# Shaping a minibinder for an Rrf2 family regulator

Our target is an Rrf2 family transcriptional regulator from a Chloroflexota bacterium.

Here is its sequence: MRFWINRRTDYAIRVILGLAKYPPGTRIAAQQLSEDMLIPLSLLYSLLKDLIRAKLVKTYPGPKGGLELARPADQITLRDVIEAMDRLPQVSECVTEPGVCPFANACPVRRRWARIHRLVLRELERTTFADLVKETKQPFSTGRWEISTEV

And here is our starting minibinder: GAEDIMLRAIQIVNDPAMGMSDEEANNLLPGHSYLAIRAAKGDEAAMRRLRRAFRRLRRRWRRARRARQ

Backbone model:
Amino acid sequence: MRFWINRRTDYAIRVILGLAKYPPGTRIAAQQLSEDMLIPLSLLYSLLKDLIRAKLVKTYPGPKGGLELARPADQITLRDVIEAMDRLPQVSECVTEPGVCPFANACPVRRRWARIHRLVLRELERTTFADLVKETKQPFSTGRWEISTEV
Amino acid sequence: GAEDIMLRAIQIVNDPAMGMSDEEANNLLPGHSYLAIRAAKGDEAAMRRLRRAFRRLRRRWRRARRARQ
Repeated sequence: MRFWINRRTDYAIRVILGLAKYPPGTRIAAQQLSEDMLIPLSLLYSLLKDLIRAKLVKTYPGPKGGLELARPADQITLRDVIEAMDRLPQVSECVTEPGVCPFANACPVRRRWARIHRLVLRELERTTFADLVKETKQPFSTGRWEISTEV
Repeated sequence: GAEDIMLRAIQIVNDPAMGMSDEEANNLLPGHSYLAIRAAKGDEAAMRRLRRAFRRLRRRWRRARRARQ
């Protein structure tokens, strides 16, 4: 059971957040976004394949091109990005996989996990990238936070 | 430039007409990415290799689109 988001998904969230801080219609070069958000450029190009397929990012080749959000930041949630890159976090297989738990709905522990699972999903669905940008008090390139390297 | 070619390559691998699996795209894109990063730093040989690789990909793409018509 994995209770955390994989590393690619963490970087994908960073891509969307970095694009969300610019006014709508702003096209950012991939090199610039890589530098601003501390994302290795080779990884960024790999992430773009998935993010474009999920209709979260648009690319524009050419001299006035770059990257932009495919939808407004207030219409993109944490859940949207996580589902585009991977599956939603699971708290327990007993909750997320029907028939796995032999005690089913008679188990009070299973009921507690089911409530925790719903709380996690609710938070992911209600959190938009517009909200996250408003909560950001410093430019991302200032080094005020650390890139997560922990598992 | 190199980023332009890279963005076009990403658009092509995502085109449904290509029918390219995630595995094939993930095997192809790192080679383009490696060359594009070196070309952006002024490596002219990397730029020539990137252009050749992209021309091959674009020809495959054009054939795939015609077959869908």

Every structure and binding effect that follows is computed, and none is measured.

## The start of helix 1

We begin with Glu3→Asp. The binder's Glu3 rests against target Ala29 and Ala30 and hydrogen-bonds to the backbone of Ala30 and Gln31. The sequence containing this substitution is predicted to bind more loosely, so the starting design remains our parent sequence, the best design so far. Asp3 trades those contacts for a hydrogen bond to target Tyr45. The charge is the same, but the side chain is a carbon shorter and probably cannot reach that backbone.

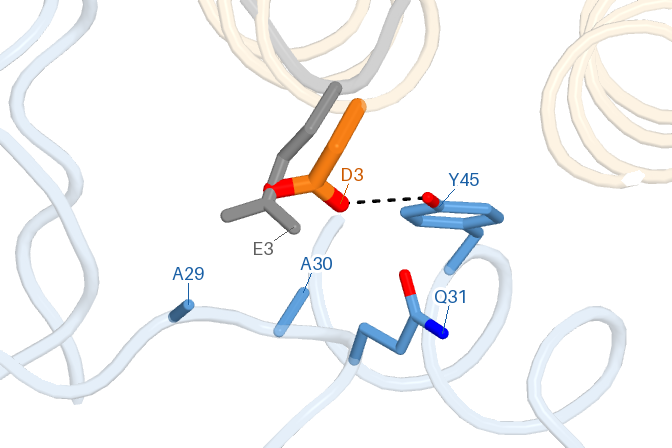
Glu3→Asp, with the old side chain gray, the new one orange, and target Ala29, Ala30, Gln31 and Tyr45 blue. Only one of the repeated predictions is pictured each time, with dashes for its possible hydrogen bonds; only those that persist from model to model count as bonds in the text.

## Along the target's helix, from Leu41 to Arg53

Now take Asp22→Pro, in the binder's second helix, where the aspartate forms salt bridges with target Lys49 and Arg53. Next to the parent sequence, this candidate is modelled to bind about equally well, and we leave it behind. Proline makes no lasting contact, while binder Asn26 gains a hydrogen bond to target Lys49, which may compensate.

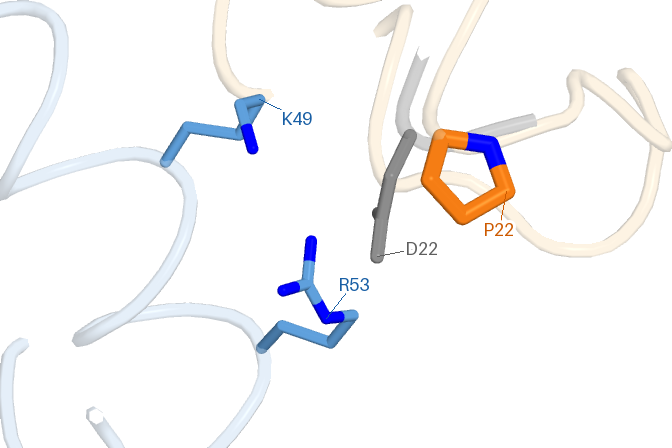
Asp22→Pro beside target Lys49 and Arg53.

What about Met6→Tyr + Ile37→Ala? Binder Met6 lies against target Tyr45, and binder Ile37 against target Leu41 and Ser42. By the model's reckoning, this is a far weaker binder than the parent sequence. Both new residues keep those partners, and Tyr6 adds a hydrogen bond to the backbone of target Tyr45. But other contacts shift, and binder Gln11 loses its hydrogen bonds to target Thr59. The bulky ring may displace helix 1, though we cannot separate the two substitutions.

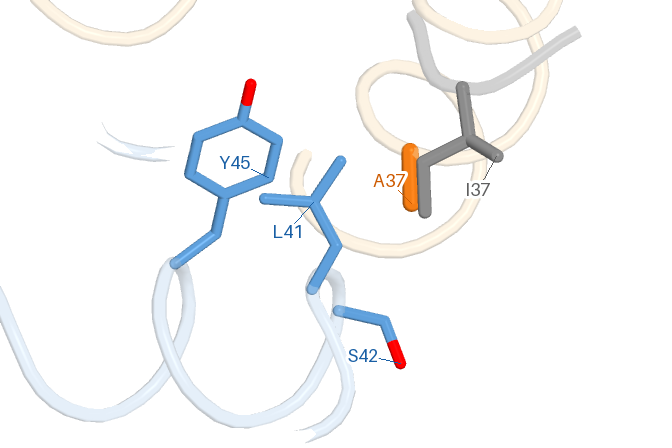
Ile37→Ala with target Leu41, Ser42 and Tyr45.

Ser33→Ala removes a hydroxyl from a binder residue that only grazes target Ser42 and Tyr45. The resulting sequence is predicted to bind far more loosely. It cannot be placed reliably on the target, and such faint contacts do not explain so large a loss. Perhaps the hydroxyl supports the binder's local shape.

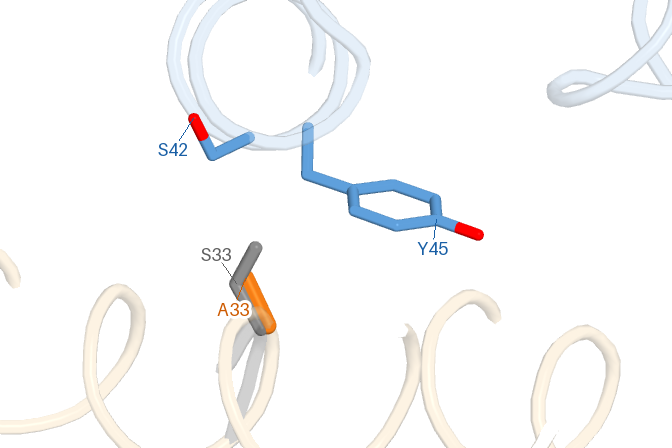
Ser33→Ala, laid onto the parent sequence's pose, with target Ser42 and Tyr45.

Asp22→Lys reverses the charge that pairs with target Lys49 and Arg53. Compared with the parent sequence, this candidate is expected to bind about as well. Lys22 just brushes target Arg53, binder Asn26 again hydrogen-bonds to target Lys49, and binder Leu7 slips off target Pro61. With both proline and lysine tolerated, we can infer that the original salt bridges are dispensable.

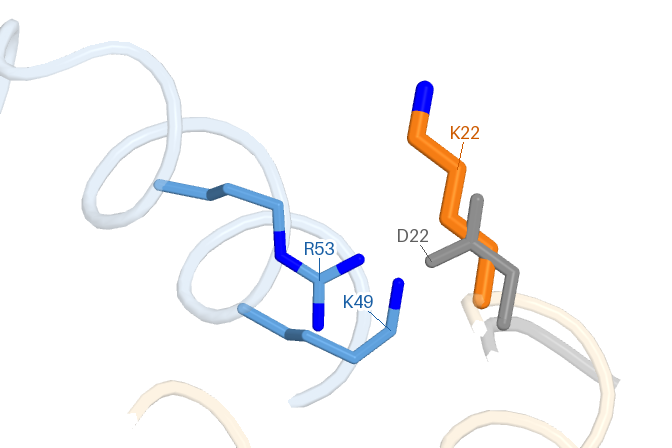
Asp22→Lys beside target Lys49 and Arg53.

Still working from the starting design, we try Asn26→Asp, where the asparagine lightly touches target Lys49. The model rates it about as good a binder as the parent sequence. Asp26 does form a salt bridge with that lysine, but the cost of pulling water away from the charges may cancel the benefit.

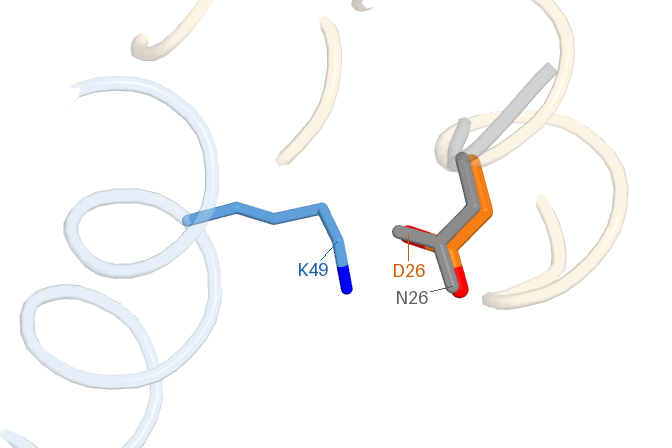
Asn26→Asp beside target Lys49.

Next comes Ala25→Asp + Asn26→Gln. The alanine sits against target Lys49, which the asparagine only skims. The sequence containing this pair is computed to bind more loosely. Asp25 keeps the contact and adds a salt bridge to Lys49, binder Asp22 loses its own bridge to that lysine, and Gln26 finds no steady partner. Since Asp22 looks dispensable, the cost may lie in crowding a charge into the interface, but neither substitution is tested alone.

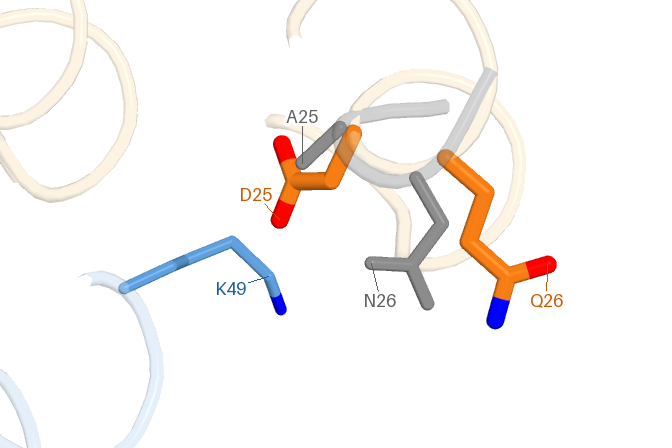
Ala25→Asp + Asn26→Gln around target Lys49.

Ile37→Gln puts a polar side chain where isoleucine meets target Leu41 and Ser42. Next to the parent sequence, it is predicted to bind about equally well, and it is not kept. Glutamine hardly reaches those residues, while binder Ser33 settles against target Ser42. Close hydrophobic contact at position 37 appears optional.

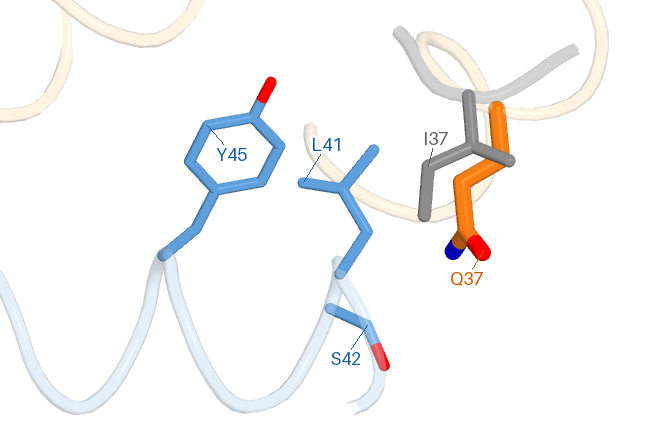
Ile37→Gln with target Leu41, Ser42 and Tyr45.

## The middle of helix 1

Consider Arg8→Leu + Ile10→Leu. Binder Arg8 leans on target Pro61, and binder Ile10 on target Tyr45 and Leu48. By the model's reckoning, this candidate is a stronger binder, and it becomes the parent sequence.

Leu8 stays on Pro61, while Leu10 now meets target Leu48, Lys49 and Ile52. Nearby, binder Leu7 reaches target Gly66 and binder Asn14 reaches target Ile52 and Arg53, although binder Val13 leaves Lys49. Leucine branches farther from the backbone than isoleucine and suits a helix well, so helix 1 may seat more snugly. We can credit only the pair.

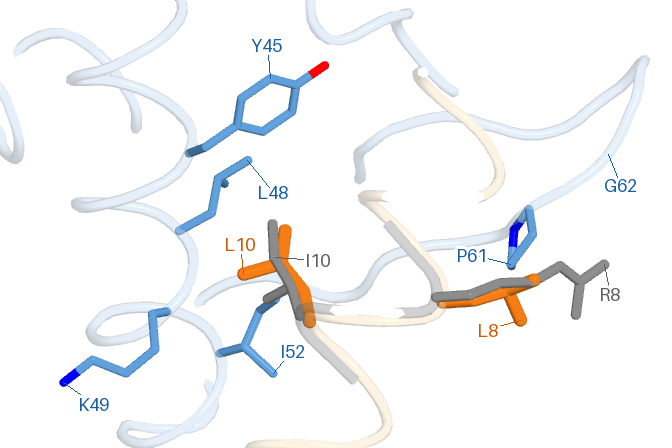
Arg8→Leu + Ile10→Leu with target Tyr45, Leu48, Lys49, Ile52, Pro61 and Gly62.

## Around the target's Tyr45, Ala30 and Pro61

In this parent sequence, Leu8 touches target Pro61 and Ser33 rests on target Tyr45. Leu8→Arg + Ser33→Ala changes both. The sequence carrying them is predicted to bind far more loosely, with no trustworthy placement on the target. Ser33→Ala did the same alone, so it is the likelier cause, and we learn little about position 8.

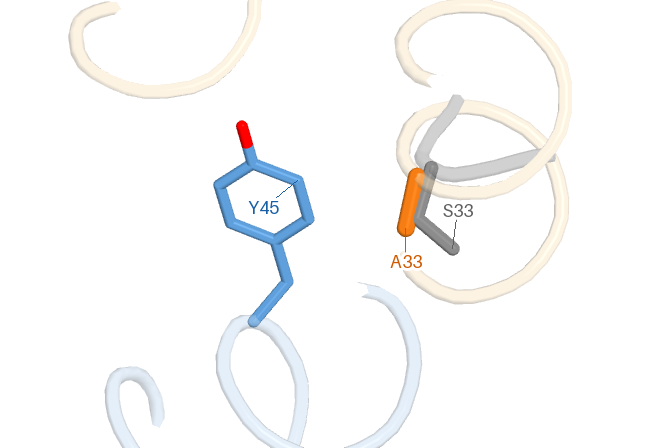
Ser33→Ala, laid onto the parent sequence's pose, beside target Tyr45.

Glu3→Lys changes the binder residue that lies on target Ala29 and Ala30 and bonds to the backbone of Ala30 and Gln31. Against the parent sequence, this candidate is modelled to bind far worse. No dependable complex emerges. Backbone NH groups need a hydrogen-bond acceptor, which glutamate offers and lysine does not. Recalling the aspartate, we can infer that both chemistry and reach matter here.

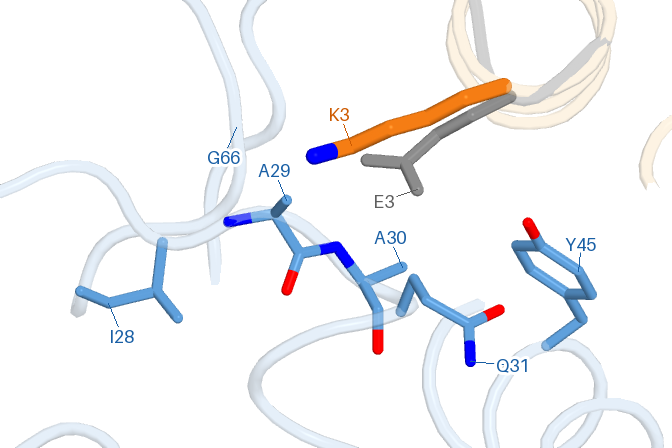
Glu3→Lys, laid onto the parent sequence's pose, near target Ala29, Ala30, Gln31 and Tyr45.

Next door, Asp4→Glu lengthens a binder side chain that hydrogen-bonds to the backbone of target Gly62. The model judges it about as good a binder as the parent sequence, which stays. Glu4 lies against target Pro61 and Gly62 instead, plausibly an even trade for the hydrogen bond.

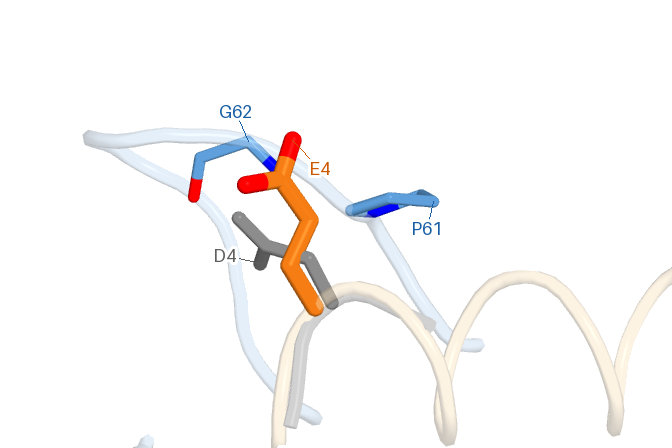
Asp4→Glu with target Pro61 and Gly62.

## The margins of helix 2

Ala40→Met enlarges a binder residue that has no regular contact with the target. The sequence containing it is expected to bind more loosely. Methionine only skims target Gln31, Leu41 and Tyr45, so the contacts offer no clear explanation. It may add bulk without finding a pocket to fill.

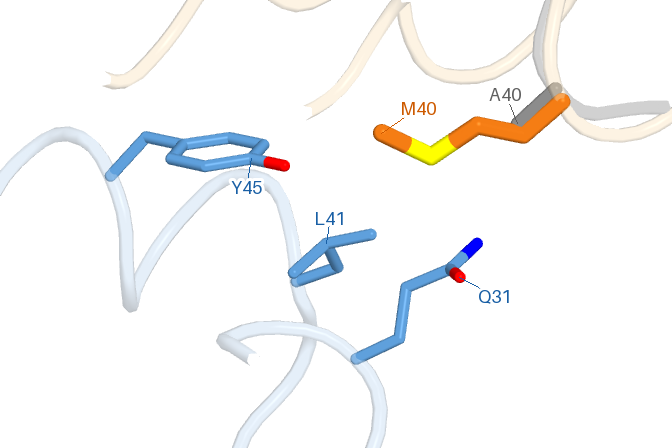
Ala40→Met with target Gln31, Leu41 and Tyr45.

Pro30→Asp changes another binder residue with no consistent partner on the target. Next to the parent sequence, this candidate is predicted to bind better, and we carry it forward. Asp30 also stays clear of the target, and binder Ser33 loses its contact with target Tyr45, so the interface does not explain the gain. Replacing proline may relax the helix, or the negative charge may help from a distance.

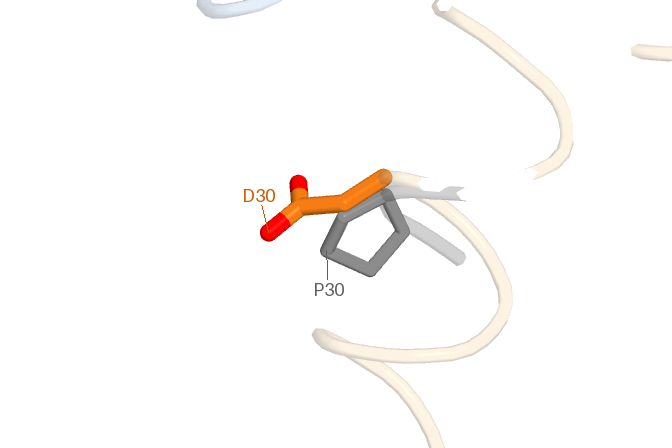
Pro30→Asp, with no target residue near enough to be drawn.

## The binding face of helix 1

Met6→Trp puts a double ring where the binder's methionine lies against target Tyr45. By the model's reckoning, this is a far weaker binder than the parent sequence. Its position on the target is too uncertain to read contacts from. Together with the earlier candidate containing Tyr6, this suggests a space that accepts a slim, flexible chain more readily than an aromatic ring.

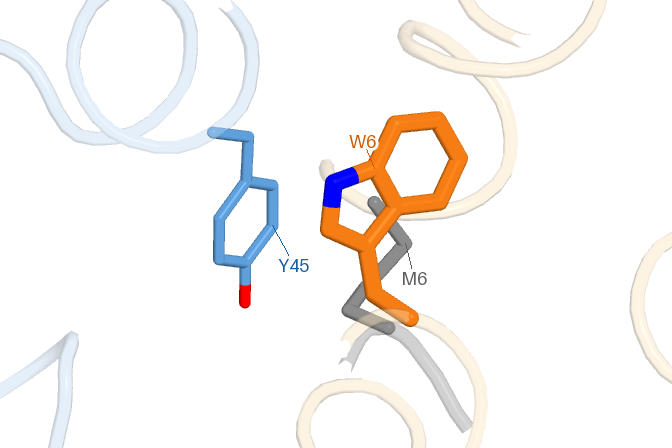
Met6→Trp beside target Tyr45.

Gln11→Asn shortens a binder residue that touches target Pro61 and hydrogen-bonds to both the backbone and side chain of target Thr59. The sequence containing it is predicted to bind with roughly unchanged tightness, and it is not adopted. Asn11 keeps only the bond to the threonine's side chain, while binder Ser33 returns to target Tyr45. The shorter amide seems to suffice.

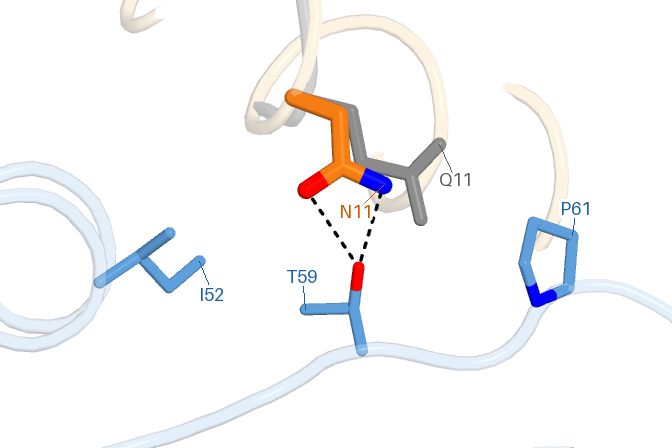
Gln11→Asn with target Ile52, Thr59 and Pro61.

## The whole interface

Our best design carries Arg8→Leu + Ile10→Leu + Pro30→Asp. It is predicted to bind far better than the starting design, with a confidently modelled interface.

Here is its sequence: GAEDIMLLALQIVNDPAMGMSDEEANNLLDGHSYLAIRAAKGDEAAMRRLRRAFRRLRRRWRRARRARQ

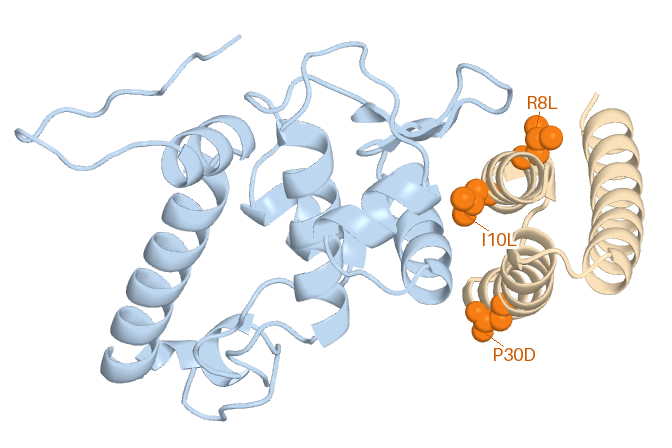
The whole final complex, with the target pale blue, the binder pale orange, and the side chains that differ from the start as orange spheres.

So what does this target want? The predictions favor an interface carried mainly by helix 1. Binder Glu3 supplies a long, acidic side chain to the target's backbone at Ala30 and Gln31, and Met6 lays a flexible, nonpolar one against target Tyr45. Leucines at binder positions 7, 8 and 10 cover the target's Pro61 region and its Leu48, Lys49 and Ile52 patch. An amide at position 11 meets target Thr59 and an acid at position 4 meets target Gly62, with either length tolerated. Binder Asn14 hydrogen-bonds to target Lys49 and Arg53, though neither it nor Leu7 is ever varied.

On helix 2, the predictions favor serine at 33, aspartate over proline at 30, and alanine over methionine at 40, even though these positions make little or no contact. Positions 22 and 37 tolerate the single substitutions tried, and new salt bridges to target Lys49 bring no predicted gain. Above all, the predictions steer us away from shortening Glu3 or reversing its charge, putting a large ring at position 6, and removing the hydroxyl of Ser33.